User: Here is the target, archaeal NADH-quinone oxidoreductase subunit C: MLMGITPEEICKDLKDKVKEIEKCEKMAPNQLLVTTSSDKICEVIEKISNNYNAYHLSTISAVDLGKEIELNYHLFSYKYMVDITVRCSIPKDNPRIKSIIDVIPGAILYEMEVHDLFGVYFEGNPNMNERLILPEDWPEDLPPPLWKDVKTEELRKRLYKQ
And the starting minibinder: DDEMIERIRAVLEANGGQIHYIGYADVEYDDDGRPVPVVAVDVIFPDAQDAVAAIKRLAKDYRVKIEVLPPPNPGGKELDLSIRFRPRN

Predicted structure:
């Protein structure tokens, strides 16, 4: 049945159907990693979700790699019992990417969290001038709190005393 | 004791949240070893912006951890959320 298709067969099929995919590889028996450029993120996620019934976005995670921020969109398909992570990178000095909320409405909250914590601007998400987790009075001149070059001591000095 | 649950319920429902479960979750402890109340909620919002509004309001009073669950209807616009609320320090 559908449980009989292998991750390798899914990757081959995805690369055949989704030209925007740069790389697809098996990470574990039920885990795939799809790599794409940031400007193709909406197209790739839409095609993956439609072709593999991967409508559950379990999270969006971000990693500060120094000069880039790596974004990981964790999709799950209950029909195929497979975890499909779509990965891209964006420049840290201008961290912008198109929102995926038109494809997956549940992304709206995860995009706000990534925006709060990493400063990524999701174009098309109407909430990018607001904060979800950080206080509304977080100083705009302070860097996002989860950038790896932000020092907790220096951050505390600015927030606690001037 | 029920004040935290009722405050959370009121804000969620005022914003169109359809609560399927609300109650105290597993006990957590602070640095002094005292129990900290954690309220767990399973709620569906027909409109994603209403969910944002409710959560922003509650995040002023509580620490919020959000998990987006599989949508009730694949490809639909409803949000099914599992949320945990903790007191702020």
How does it sit?

Model: The binder's second helix lays Ala48, Val52 and Ile55 against target Ile108, Met112, Leu109 and Leu132, while its Lys56 pairs with target Glu130. Binder Val68, on a strand, makes backbone hydrogen bonds to target His56 and Tyr110, and the following loop rests on target Tyr55, His56 and Tyr78. All structures and outcomes here are computed, and would take experiments to confirm.

User: The first round is N73E/G75R. Binder Asn73 has no steady contact, and Gly75 grazes target Tyr55. Does this undermine the starting design?

Model: No, predicted binding improves, and this becomes the reference. Arg75 hydrogen-bonds to target Asn50 and packs on Tyr55, while Glu73 stays free. Arginine's reach probably helps, though neither mutation is tried alone.

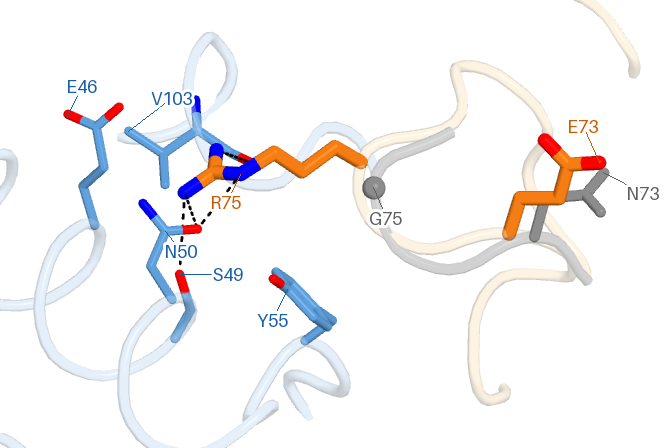
G75R/N73E near target Asn50, Tyr55 and Val103, with old side chains gray, new ones orange and target residues blue. Dashes in these pictures mark polar contacts in a single prediction; some don't hold up in repeat predictions, and the text doesn't count them.

User: G17A/P46A/P72E changes three binder loop residues without steady contacts. Keep, cut or indifferent?

Model: Keep; modelled binding improves, making this the reference. The new residues also stay clear of the target. Elsewhere Arg75 gains target Val103, and other packing shifts, but the contacts leave the gain unexplained.

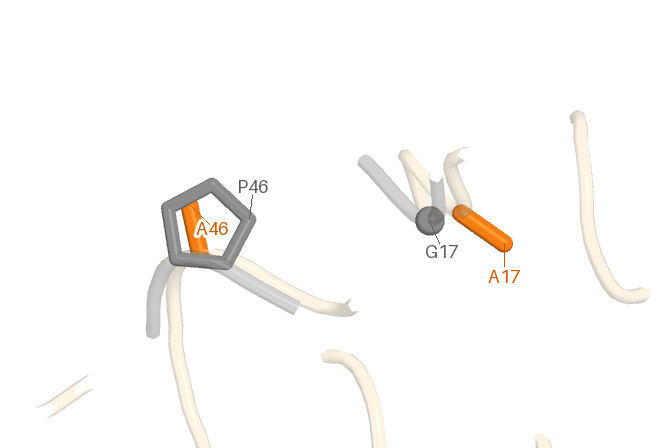
G17A/P46A, with no target residue close enough to draw.

User: How does V68I/L69M compare? Besides its backbone bonds, Val68 packs on target Gly106 and Tyr110; Leu69 brushes target His56.

Model: It probably underperforms the reference. Ile68 adds packing on target Leu109 but loses the backbone bond to His56, while Met69 remains peripheral. Extra bulk may push the strand out of position.

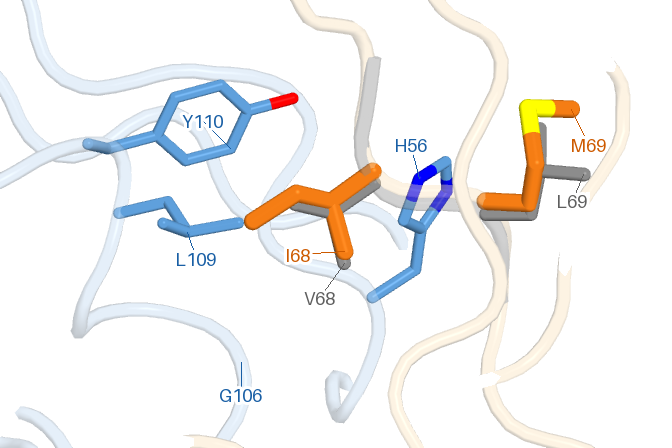
V68I/L69M beside target His56, Gly106, Leu109 and Tyr110.

User: Does I66N/V68M/P70H/R75H undermine the reference? Ile66 skims target Leu109, Val68 holds the strand, Pro70 packs on target His56 and Tyr78, and Arg75 reaches target Asn50, Tyr55 and Val103.

Model: Yes, predicted binding falls sharply. No reliable pose emerges, so no single mutation can be blamed.

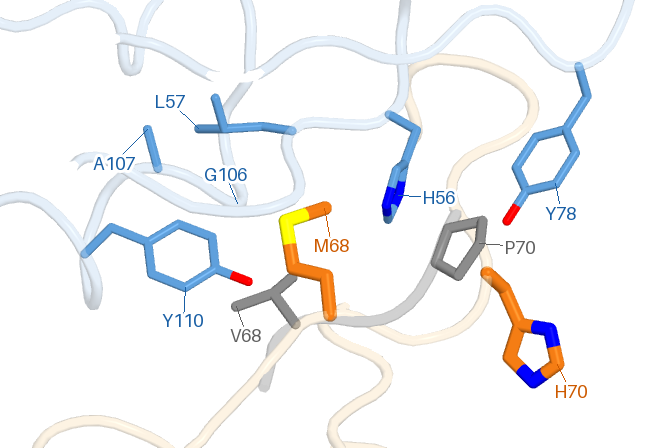
V68M/P70H with target His56, Tyr78 and Tyr110.

User: Your call on E67D/P70L/R75K/K77E? Alongside the Pro70 and Arg75 contacts, Glu67 grazes target Tyr110 and Lys77 target Pro105.

Model: Cut; computed binding is far worse. Leu70 keeps proline's partners and Asp67 still grazes Tyr110, but Lys75 and Glu77 hold nothing steadily, and Val68 loses its bond to target His56. Positive charge alone seems insufficient at binder position 75.

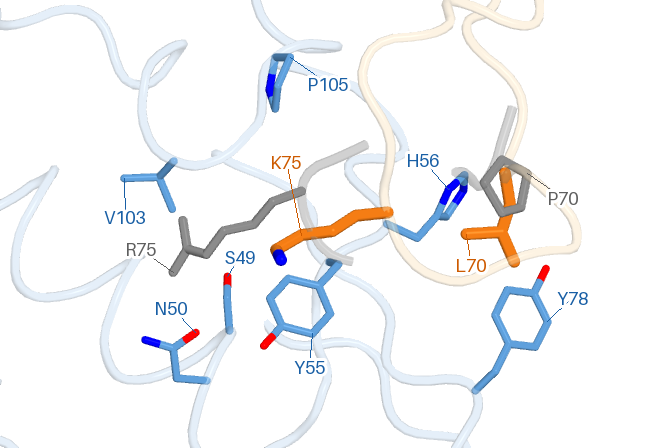
R75K/P70L near target Asn50, Tyr55, His56 and Tyr78.

User: Evaluate I55N/P70T. Binder Ile55 packs on target Leu109 and Leu132, and Pro70 on target His56 and Tyr78.

Model: It likely falls far below the reference, with no dependable pose. Asparagine is a poor chemical match for two leucines, and threonine lacks proline's rigidity; either could matter.

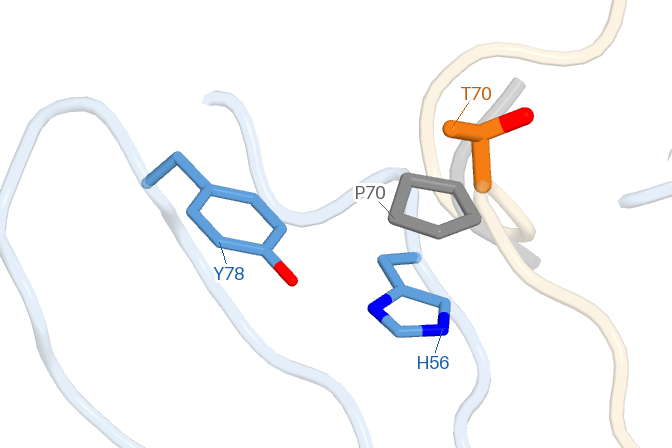
P70T laid onto the earlier design's pose, beside target His56 and Tyr78.

User: Would A48L/R75Y weaken the reference? Ala48 touches target Ile108, and Arg75 spans target Asn50, Tyr55 and Val103.

Model: Yes, in the prediction. Leu48 adds target Pro105, but Tyr75 retains only the Asn50 bond. A stiff ring probably cannot reproduce arginine's mix of packing and hydrogen bonding.

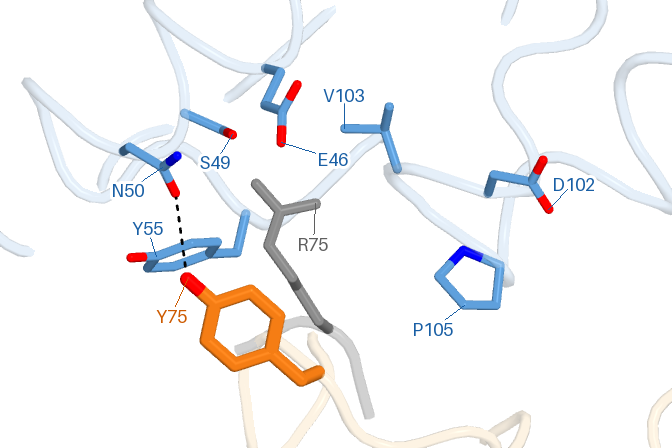
R75Y near target Asn50, Tyr55 and Val103.

User: Keep or cut K56E/V68Q? Binder Lys56 forms a salt bridge with target Glu130, and Val68 sits against target Gly106 and Tyr110.

Model: Cut; expected binding is much worse, and the pose is uncertain. Glu56 would face a like charge, and Gln68 would put a polar group where valine packs.

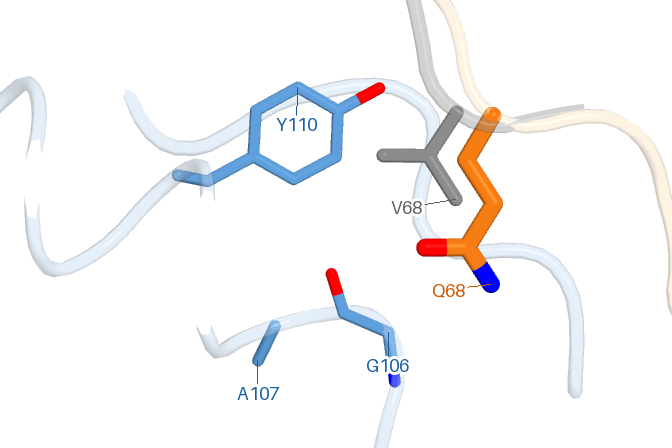
V68Q with target Gly106, Ala107 and Tyr110.

User: How does Q49Y/P70L/P71Y/R75H fare? Gln49 lightly meets target Asn127, while Pro70, Pro71 and Arg75 together cover target Tyr55, His56 and Tyr78.

Model: It probably trails the reference badly. No trustworthy pose is found. Replacing both prolines and the arginine may cost the loop its shape and grip.

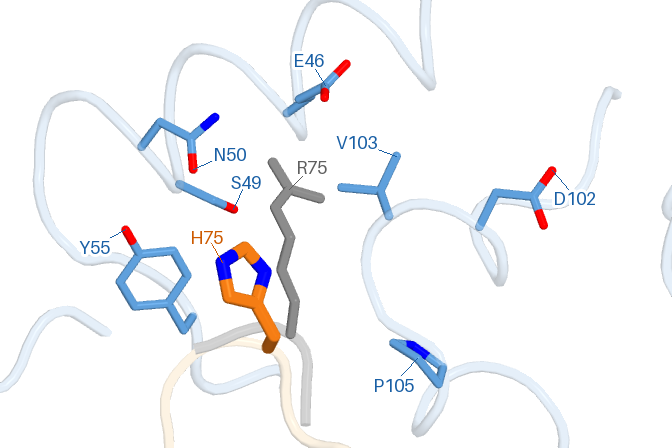
R75H near target Asn50, Tyr55 and Val103.

User: Does I55L/E67Q/P70A/R75L undercut the reference? Ile55 touches target Leu109 and Leu132, Glu67 skims target Tyr110, and Pro70 and Arg75 hold the loop against the target.

Model: Yes, severely, by the prediction. Gln67 gains hydrogen bonds to target Ser58 and Tyr110, and Ala70 keeps its partners. However, Leu55 loses target Leu132, and Leu75, whose side chain cannot hydrogen-bond, keeps only Val103. Those losses may outweigh the new bonds.

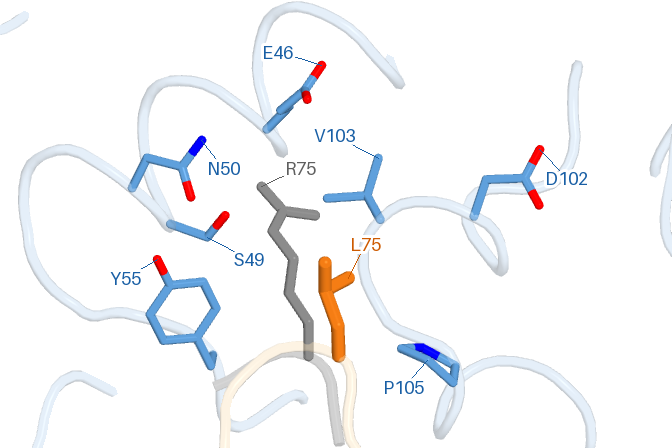
R75L near target Asn50, Tyr55 and Val103.

User: Your call on Q18E/R63Q/E67D/I83L? Of these binder residues, only Glu67 meets the target, faintly at Tyr110.

Model: Keep; predicted binding improves, and this is the new reference. The mutated residues add no contacts, but Lys56 gains a salt bridge to target Glu136 and Ile66 packs on target Leu109, while Val68 leaves Gly106. The benefit may be indirect, perhaps through charge or internal packing.

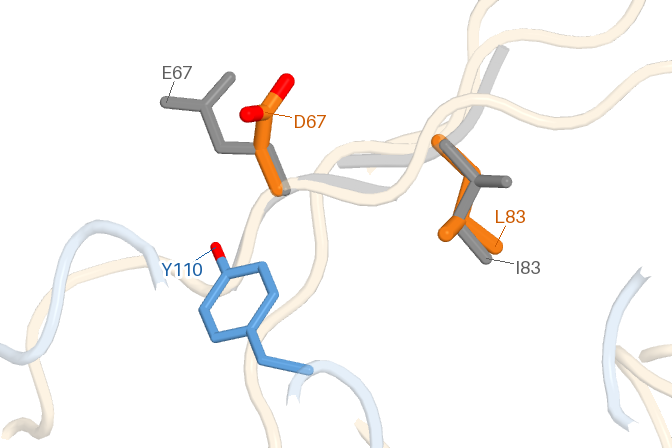
E67D/I83L, with target Tyr110.

User: Assess L69V/P70A/K77G/L79Y. Leu69 and Lys77 brush target His56 and Pro105 respectively, Pro70 packs on target His56 and Tyr78, and Leu79 on target Leu109.

Model: It is expected to do far worse than the reference. Tyr79 shifts to target Pro105 and Gly106, Ala70 loses Tyr78, and Val69 and Gly77 make no steady contact. Pro71's packing and Val68's bond to His56 also go, suggesting a displaced loop.

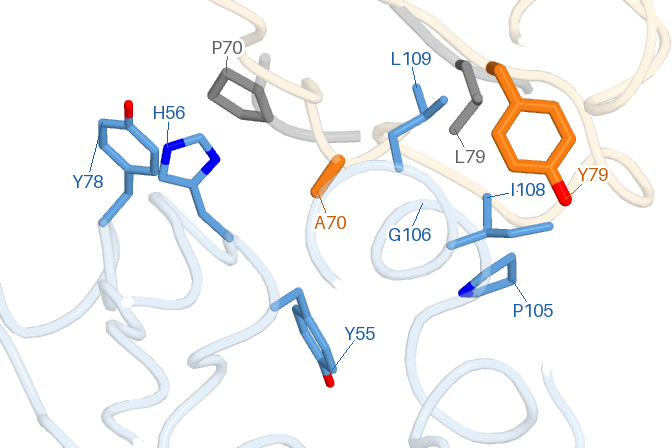
L79Y/P70A near target His56, Tyr78, Pro105 and Gly106.

User: Does V68L/P74L undermine the reference? Val68 bonds to target His56 and Tyr110, and Pro74 rests on target Tyr55.

Model: Yes, modelled binding worsens. Leu74 still touches Tyr55, but Arg75 loses its packing. Like isoleucine, Leu68 gives up the His56 bond, again suggesting little room for bulk.

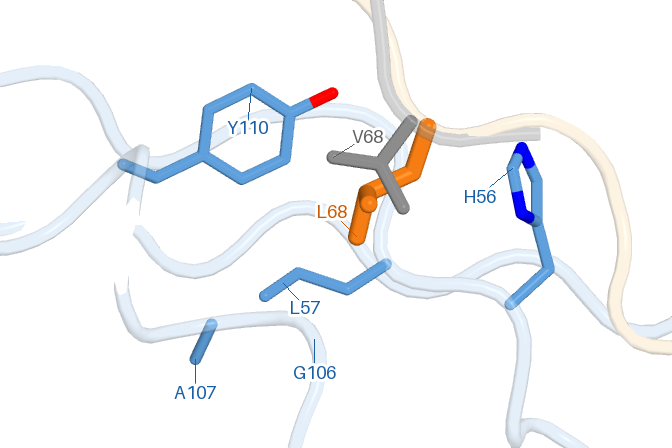
V68L beside target His56, Gly106 and Tyr110.

User: Keep or cut K56H/I66S/V68Y? Lys56 pairs with target Glu130 and Glu136, Ile66 packs on target Leu109, and Val68 on target Tyr110.

Model: Cut; computed binding drops steeply, without a credible pose. Weaker charge, lost hydrophobic packing and a crowded strand could each contribute.

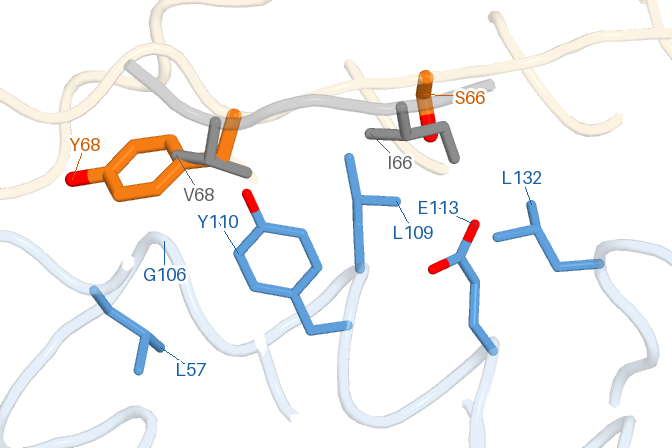
V68Y/I66S near target Leu109, Tyr110 and Leu132.

User: Evaluate Q49I/A53R/P74R. Gln49 hydrogen-bonds to target Asn127, Ala53 is free, and Pro74 lies on target Tyr55.

Model: It probably underperforms the reference by a wide margin. Ile49 loses the bond and Arg53 finds no partner. Arg74 keeps Tyr55 and reaches target Asn50, but Arg75 loses target Tyr55 and a bond to Ser49. The neighboring arginines may compete.

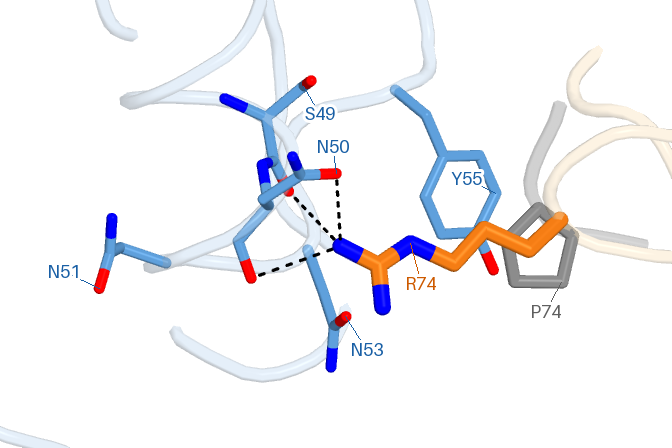
P74R near target Ser49, Asn50 and Tyr55.

User: Does V68N/L69P compromise the reference? Val68 packs on target Tyr110 and bonds to it and His56, which Leu69 grazes.

Model: Yes, predicted binding is far weaker. Asn68 hydrogen-bonds to both residues but no longer packs on Tyr110, and Pro69 makes only light contact. The loop shifts, taking Pro70 off target Tyr78 and Pro71 off Tyr55. Polar bonds may be a poor substitute for valine's fit, or the new proline may distort the backbone.

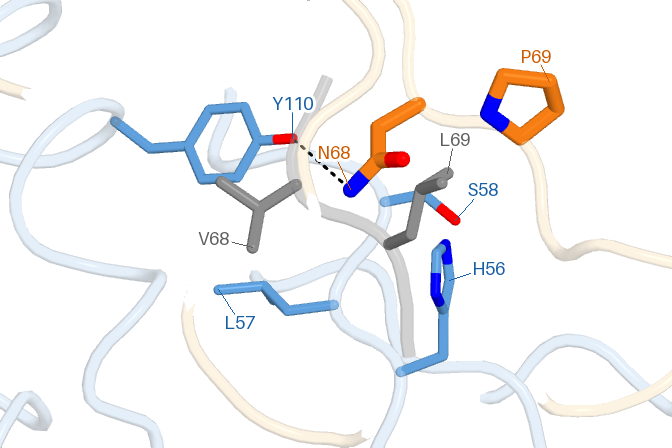
V68N/L69P near target His56 and Tyr110, with the old binder laid onto the new pose.

User: Your call on K56R/Q63E/P74R/R75P? Lys56 pairs with target Glu130 and Glu136, Gln63 is free, Pro74 touches target Tyr55, and Arg75 bonds to target Glu46, Ser49, Asn50 and Val103.

Model: Cut; modelled binding worsens. Arg56 keeps both salt bridges and adds contacts, while Glu63 stays free. Arg74 only skims Tyr55, and Pro75 packs on target Tyr55 and Pro105 without any hydrogen bonds. Losing that network is the likeliest cost.

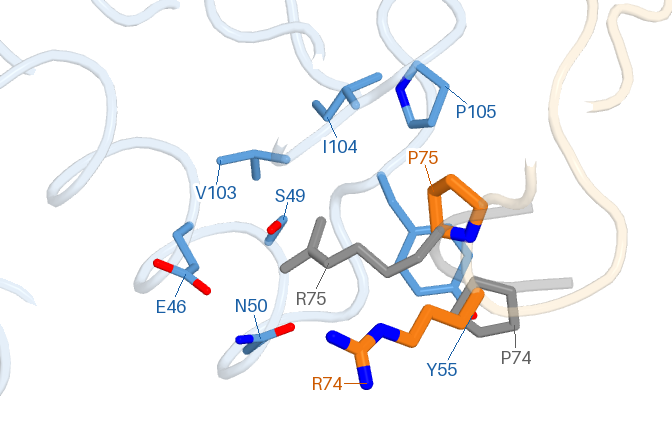
R75P/P74R near target Glu46, Ser49, Asn50 and Tyr55.

User: Which design comes out best, and what does this target want?

Model: The best carries N73E/G75R, G17A/P46A/P72E and Q18E/R63Q/E67D/I83L. It is predicted to bind far better than the start, with a confidently modelled interface: DDEMIERIRAVLEANGAEIHYIGYADVEYDDDGRPVPVVAVDVIFADAQDAVAAIKRLAKDYQVKIDVLPPEEPRGKELDLSLRFRPRN

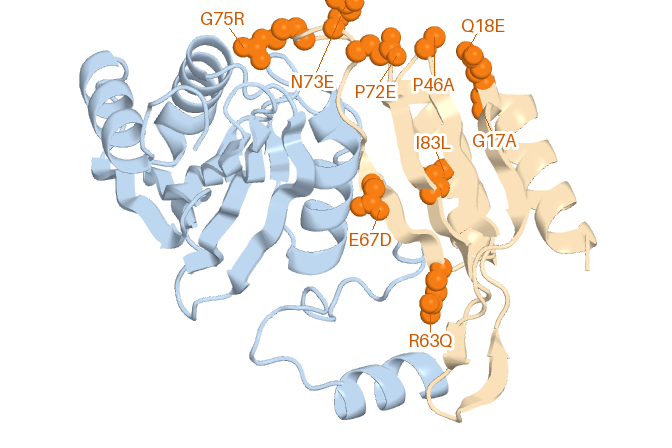
The final complex, with the target pale blue, the binder pale orange and side chains that differ from the start as orange spheres.

The predictions favor arginine at binder position 75, packing on target Tyr55 and Val103 while hydrogen-bonding to Ser49, Asn50 and the backbones of Glu46 and Val103. They favor compact valine at binder position 68, whose backbone bonds to target His56 and Tyr110, followed by prolines at 70, 71 and 74 against target Tyr55, His56 and Tyr78.

Hydrophobic binder residues Ile55, Ile66, Leu79 and Leu81 cover target Leu109. A positive side chain at binder position 56 suits target Glu130 and Glu136, and binder Gln49 supplies a hydrogen bond to target Asn127.

The modelling argues against bulkier or polar residues at binder position 68, replacing Arg75 or the contacting prolines, and putting polar groups against the target's leucines. Since every round combines mutations, these preferences remain inferences.